# Side-chain edits in a minibinder against ribosomal protein uL23

A site that mixes nonpolar side chains, charged groups and exposed backbone poses a problem of compensation: a binder that displaces water from it must also provide for the polar groups it covers. The site considered here lies on large ribosomal subunit protein uL23 from Micrococcus luteus, and the binder was a helical design of 75 residues.

Target sequence: MSGSINKDPRDVIIAPVVSEKSYGLIDEGKYTFLVDPRSNKSEIKQAVERIFNVDVASVNTLNRSGKRRRTRFGWGQRKSTKRAIVTLKDGTIDIFGGPLA

Starting binder: SEEWRRIFRRFLREFRGSPETRRFLEEAFRTARSMRDLYRQFTRYVRRNGIDDPEERRAFFYLQIEFRLLALANQ

A model of the two together, with the target as the first chain:
Amino acid sequence: MSGSINKDPRDVIIAPVVSEKSYGLIDEGKYTFLVDPRSNKSEIKQAVERIFNVDVASVNTLNRSGKRRRTRFGWGQRKSTKRAIVTLKDGTIDIFGGPLA
Amino acid sequence: SEEWRRIFRRFLREFRGSPETRRFLEEAFRTARSMRDLYRQFTRYVRRNGIDDPEERRAFFYLQIEFRLLALANQ
Repeated sequence: MSGSINKDPRDVIIAPVVSEKSYGLIDEGKYTFLVDPRSNKSEIKQAVERIFNVDVASVNTLNRSGKRRRTRFGWGQRKSTKRAIVTLKDGTIDIFGGPLA
Repeated sequence: SEEWRRIFRRFLREFRGSPETRRFLEEAFRTARSMRDLYRQFTRYVRRNGIDDPEERRAFFYLQIEFRLLALANQ
């Protein structure tokens, strides 16, 4: 059983979710990401904290149904997806790129 | 210390954005003096000009993550 704290953050955090809804949540200190469906909340928290040097208060996950998605296509098509809404205790994430650590 | 050049070159090969943006990226790569300089150049471009195409925004976000992880690895 592999340890969750050793996952590469790039394998956990896939992309930002950019929409009017997710953009509105930023004002509440909440950031939405597409994440590896196999990730748990602890792995997501650790990845975000490491990548962005922030302190995460909570992670809420939303699974896109995998029960009805069938394989059908080549690259660029996803079978199932998972979203994570990450709430920060402190700091902000600049989704357009902020200073490097 | 050449990892950032390899990452950025791969990004350029896969980039399917506007010709204007591609010209910027090619010039930034050619003139960049360091990993941090290149990072600063492309993040400023995205902020100043905006990227409306969702796939381009995703690509730039992932590139940002790659450079952040490289910065950590150099500590």

All structures and binding outcomes below were predicted, and none was measured. Each candidate was made from, and compared with, the best design at that point, called the parent. Edits always refer to the binder.

## 1. F67N

Binder F67, in helix 4, only grazed target L100. With the parent as the baseline, F67N lowered predicted affinity. The candidate could not be placed reliably on the target. So marginal a contact hardly explains the loss, although asparagine's low helix propensity may have contributed.

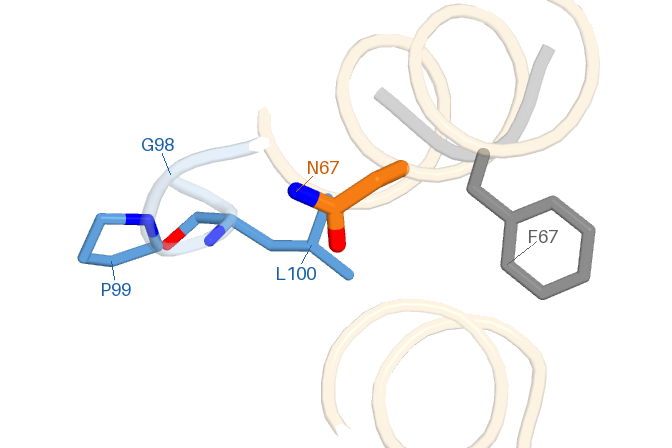
F67N overlaid on the parent's pose near target G98, P99 and L100, with the old side chain gray, the new one orange and target residues blue. These views use one predicted model apiece and draw its polar contacts as dashes; only those that persist from model to model count as bonds in the text.

## 2. T43S

Binder T43, in helix 3, rested against target G97. T43S seemed to diminish modelled affinity, and no dependable binding mode emerged. In this starting arrangement, threonine's methyl group may have supplied packing that serine lacked.

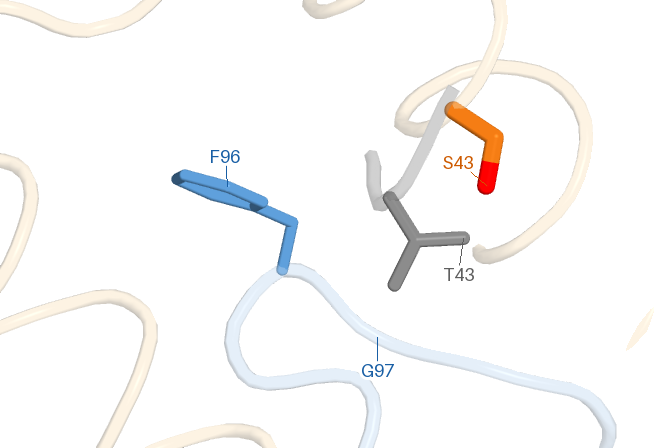
T43S overlaid on the parent's pose beside target F96 and G97.

## 3. E66I

Binder E66, in helix 4, lay against target R10 and formed a salt bridge with it. E66I was expected to weaken binding. The resulting pose was uncertain, plausibly because isoleucine could not supply a charge pair that steadied the starting arrangement.

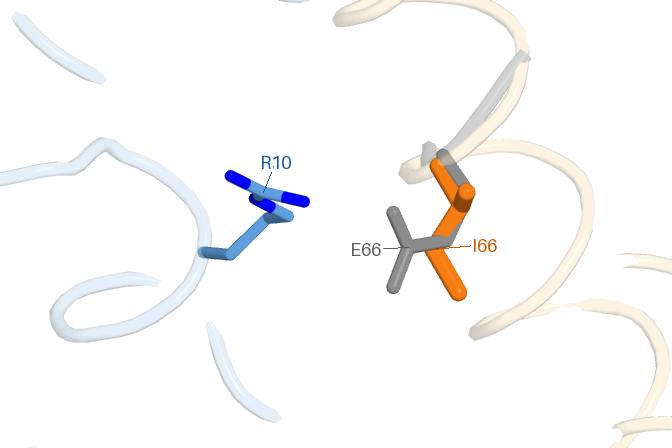
E66I overlaid on the parent's pose beside target R10.

## 4. R58W + F61D + Q75Y

In helix 4, binder R58 touched target A15, and binder F61 covered target A15, P16, F33, F52 and I95. The binder's terminal Q75 brushed target A101. Together, the edits hurt predicted binding and left no credible pose. A carboxylate facing that nonpolar patch was a likely cause, though it was not tested alone.

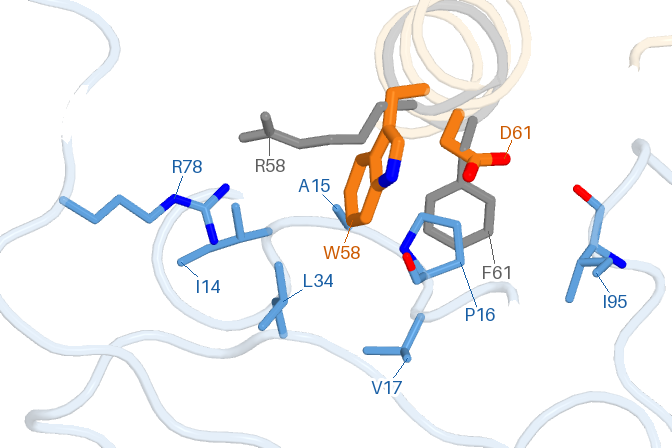
R58W + F61D overlaid on the parent's pose near target A15, P16 and I95.

## 5. Y39S + R58E + F61Y

Binder Y39, in helix 3, touched target G98 and L100 and hydrogen-bonded to the former's backbone. Binder R58 met target A15, and binder F61 occupied the nonpolar patch. Against the parent, this candidate was computed to bind worse, and its placement was unresolved. Lost packing, charge reversal or a buried hydroxyl could each have been responsible.

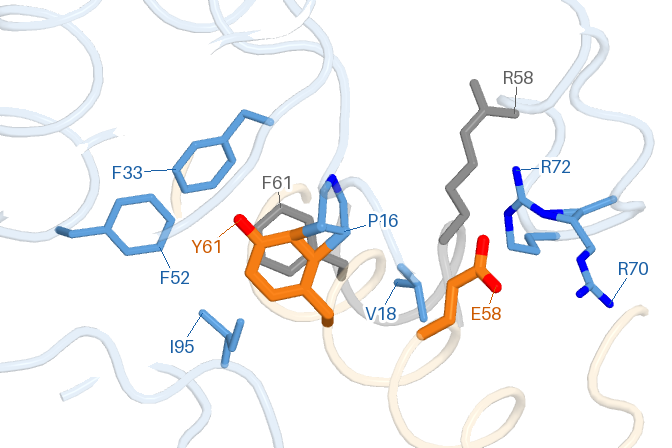
R58E + F61Y with target P16, V18, F33, F52 and I95.

## 6. Q64D

Binder Q64, in helix 4, hydrogen-bonded to the backbone of target I95 and touched target G97. Relative to the parent, Q64D raised predicted affinity, and it was carried forward.

The pose shifted, and the aspartate lay against target F96 and hydrogen-bonded to its backbone. Binder Y39 also reached target F96, while target L100 gained packing from binder M35 and a backbone hydrogen bond with binder R36. Binder T43 and L72 left target G97 and R50, respectively. A short carboxylate is a good acceptor for a backbone NH, which may have favored this new alignment with the target loop.

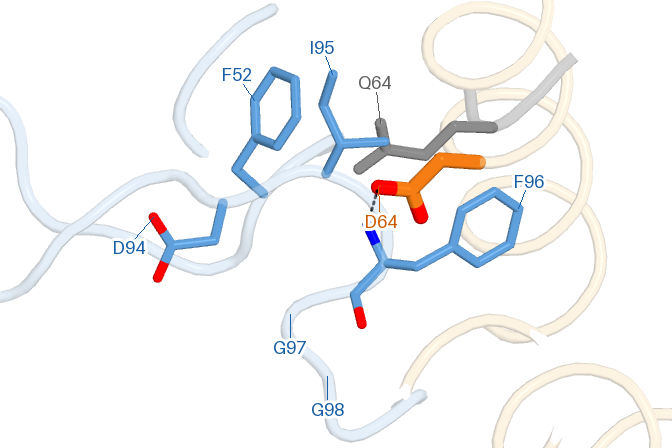
Q64D with target F52 and the loop from D94 to G98.

## 7. F61R + E66I + R68N

In the new parent, binder F61 touched target P16 and I95, binder E66 had no persistent partner, and binder R68 lay on target I51 and F52. These helix 4 edits seemed to diminish modelled affinity sharply. No reliable complex formed, perhaps because a charge entered the nonpolar patch while a long packing side chain was shortened.

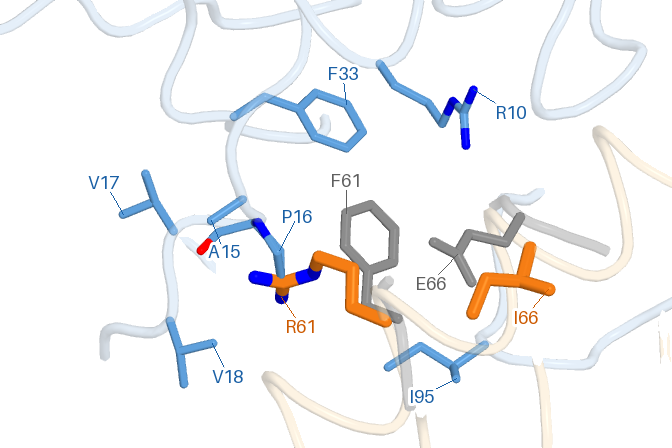
F61R + E66I overlaid on the parent's pose near target R10, P16 and I95.

## 8. Y39M + Y62E + I65L

Binder Y39 contacted target F96, G98 and L100, while binder Y62 and I65, in helix 4, met target A15 and F52, respectively. The combination was expected to improve binding, and all three edits were kept.

Binder M39 retained target F96, binder E62 met target P16, and binder L65 spread across target I13, A15, I51 and F52. Binder R68 gained a hydrogen bond to the backbone of target I51, whereas binder M35 lost its packing on target L100, and binder R36 its bonds to the target's tail. Leucine's branching may have fitted the nonpolar surface better, but its contribution was not isolated.

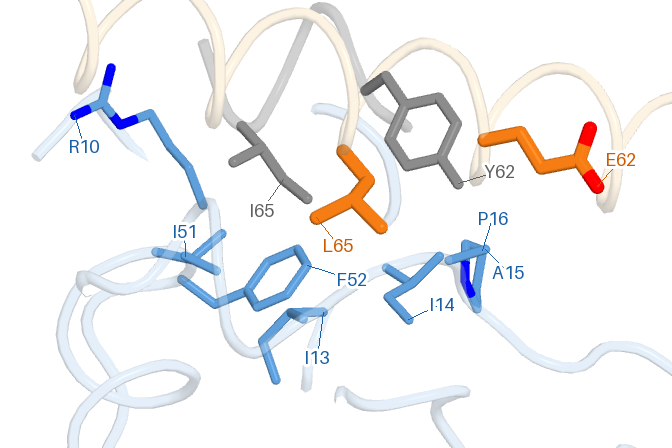
Y62E + I65L with target I13, A15, P16, I51 and F52.

## 9. T43A

Binder T43 now lay against target F96 and hydrogen-bonded to its backbone. T43A left predicted binding about the same, and the parent was retained. Alanine kept the packing without the hydrogen bond, suggesting that the bond offered little net benefit.

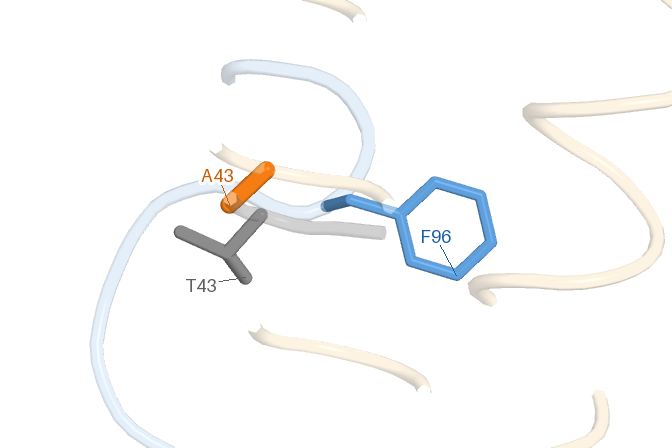
T43A beside target F96.

## 10. P54I

Binder P54, early in helix 4, made no lasting contact with the target. Compared with the parent, P54I was computed to bind better and was adopted. Isoleucine reached target S19 and E20, so the gain probably came from extending the interface with a larger side chain.

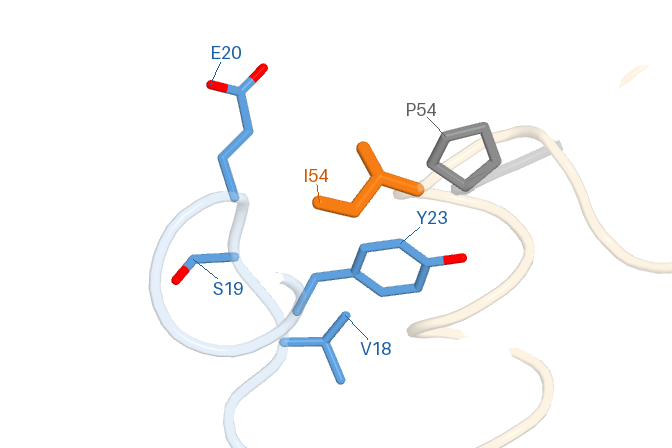
P54I with target V18, S19, E20 and Y23.

## 11. L69R

Binder L69, in helix 4, nestled among target P9, R10 and I51. L69R lowered predicted affinity from the parent's level. Arginine still touched target R10 and bonded to the backbone of target I13 and I14, but left the other partners, and binder F61 lost target V18. The new hydrogen bonds apparently did not repay the lost nonpolar packing.

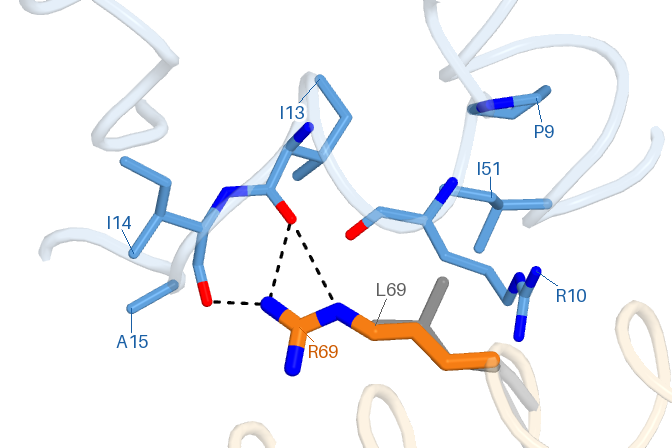
L69R with target P9, R10, I13, I14 and I51.

## 12. I54Y + F61M + A73E

Binder I54 touched target S19 and E20, and binder A73, late in helix 4, touched target R10. Binder F61 sat among target P16, V18, F33, F52, I93 and I95. The edits seemed to reduce modelled affinity.

The tyrosine met target E20 and Y23, and the glutamate formed a salt bridge with target R10, but the methionine missed target F33, F52 and I93. Poorer filling of the patch may have outweighed the new charge pair, although the effects could not be separated.

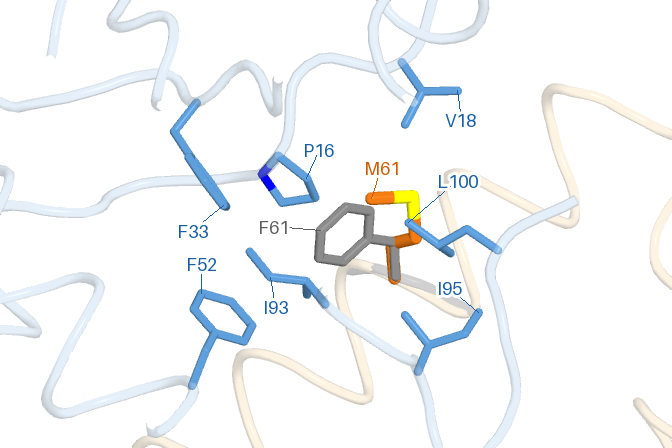
F61M with target P16, V18, F33, F52, I93 and I95.

## 13. R58Y

Binder R58 lay along target V18 and hydrogen-bonded to its backbone. R58Y was expected to weaken binding. Tyrosine touched target V18, S19 and Y23 and bonded to the backbone of target S19 and E20, yet binder F61 lost target V18 and I93. Accommodating the ring may have loosened more valuable packing one helical turn away.

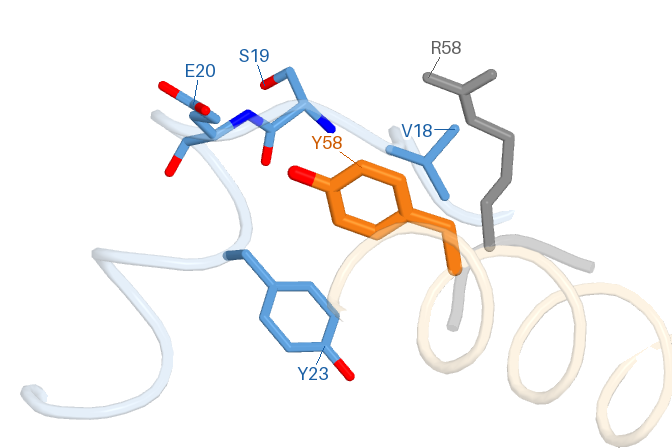
R58Y with target V18, S19, E20 and Y23.

## 14. R58K + F61N + L72F

Binder R58 engaged target V18, binder F61 filled the nonpolar patch, and binder L72, in helix 4, touched target P9 and I51. This set badly hurt predicted binding and gave no trustworthy pose. A small polar amide was probably a poor substitute for the phenyl ring at position 61, though the other edits may have contributed.

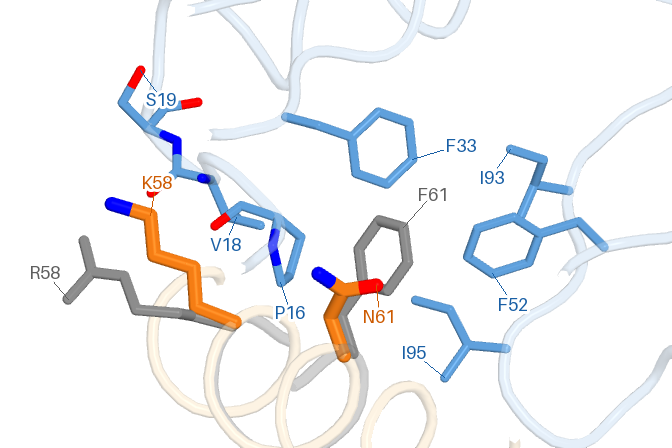
R58K + F61N overlaid on the parent's pose near target V18, F33, F52 and I95.

## 15. I54T + R57M + L72W

Along helix 4, binder I54 met target S19 and E20, binder R57 met target Y23, and binder L72 met target P9 and I51. The candidate was computed to bind far worse than the parent, and its position on the target was unclear. Tryptophan may have crowded one end of the interface while the other end lost packing.

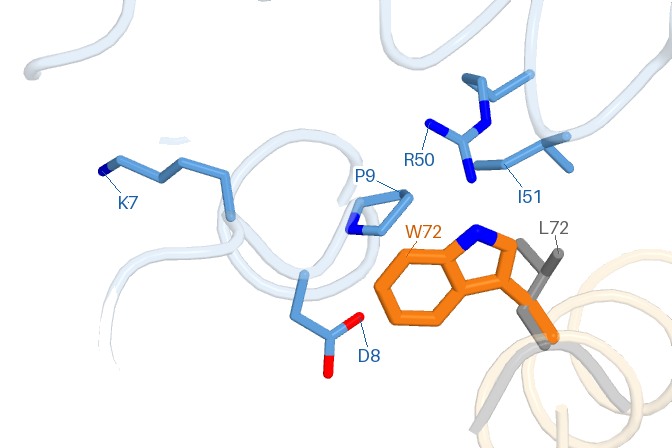
L72W with target P9, R50 and I51.

## 16. L69Y

Binder L69 contacted target P9, R10 and I51. With the parent as the baseline, L69Y greatly lowered predicted affinity. Tyrosine kept target R10 and I51 and bonded to the backbone of target I13, but lost target P9, while binder L65 lost target I13. As with arginine, a larger polar residue apparently fitted poorly, although these modest changes do not fully explain so large a loss.

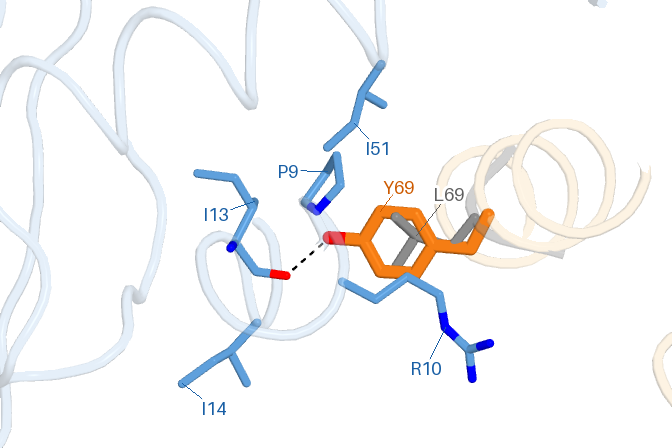
L69Y with target P9, R10, I13, I14 and I51.

## 17. D64L

Binder D64 touched target I95 and F96 and hydrogen-bonded to the latter's backbone. D64L seemed to diminish modelled affinity severely, leaving no well-defined complex. Unlike aspartate or glutamine, leucine has no hydrogen-bonding side chain, and it probably left the target's backbone unsatisfied.

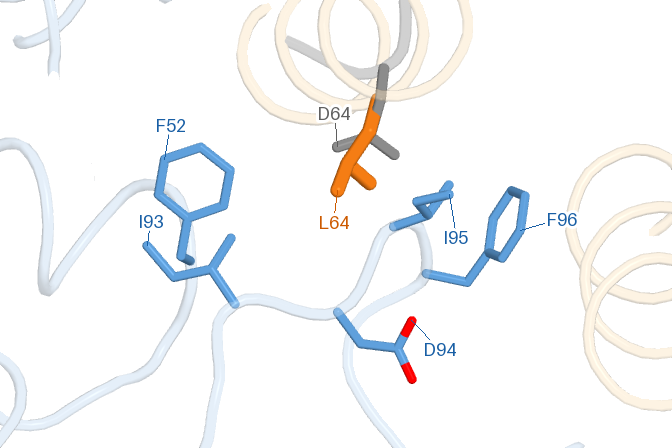
D64L with target F52 and the loop from I93 to F96.

## 18. R68A

Binder R68 lay across target I51 and F52 and bonded to the backbone of target I51 and D94. R68A was expected to weaken binding substantially. The candidate found no convincing placement, presumably because alanine offered neither the long stem for packing nor the donors for backbone carbonyls.

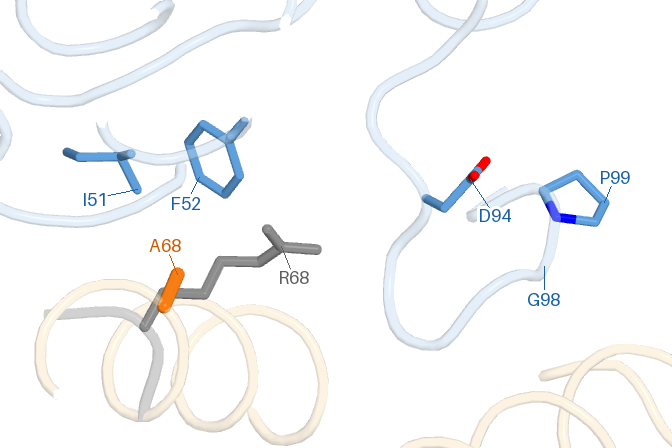
R68A with target I51, F52, D94, G98 and P99.

## 19. T43A

In the parent, which now carried P54I, binder T43 still touched target F96 and bonded to its backbone. Here T43A helped predicted binding and was kept.

Alanine stayed against target F96. The binder's own I51, in a loop, reached target I95, binder R57 reached target V18, and binder R68 traded its backbone bond at target D94 for one at target G98. The smaller residue may have let the binder settle more closely. The contrast with candidate 9 suggested that this benefit depended on binder I54.

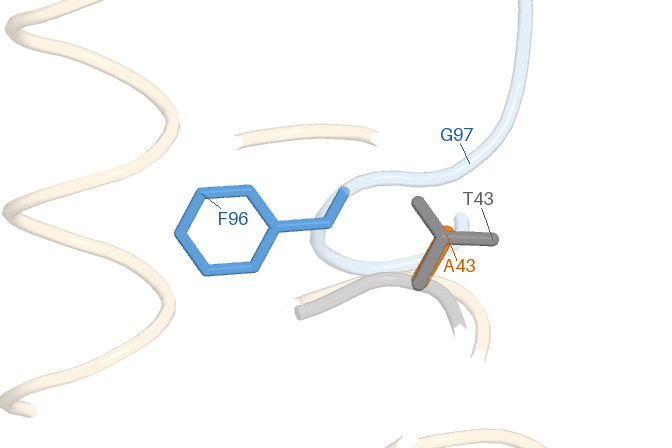
T43A with target F96 and G97.

## The resulting design and the preferences of the site

Candidate 19 was the best overall. It carried Y39M + T43A + P54I + Y62E + Q64D + I65L and was predicted to bind far better than the starting design.

Final binder: SEEWRRIFRRFLREFRGSPETRRFLEEAFRTARSMRDLMRQFARYVRRNGIDDIEERRAFFELDLEFRLLALANQ

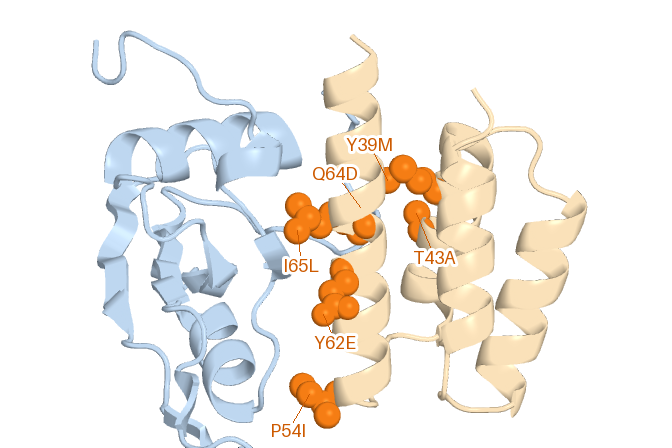
The final complex, with the target pale blue, the binder pale orange and side chains that differ from the start as orange spheres.

The predictions favored a nonpolar ridge along binder helix 4: phenylalanine at 61 in the patch around target F33, F52 and I95, and leucines at 65, 69 and 72 around target I51. Every candidate that replaced binder F61 or L72 fared worse, although each carried other edits too. Isoleucine at binder position 54 extended the interface toward target V18 and S19. In helix 3, binder M39 and the small A43 lay against target F96, which binder F42, F60, L63 and F67 also surrounded.

The favored polar contacts were chiefly to the target's backbone, with aspartate at binder position 64 engaging target F96, and arginine at 68 engaging target I51 and G97 to P99. The predictions argued against nonpolar replacements at those two positions, polar or charged residues at 61, and arginine or tyrosine at 69. They also disfavored tyrosine at 58, where added hydrogen bonds came with a loss of nonpolar packing nearby.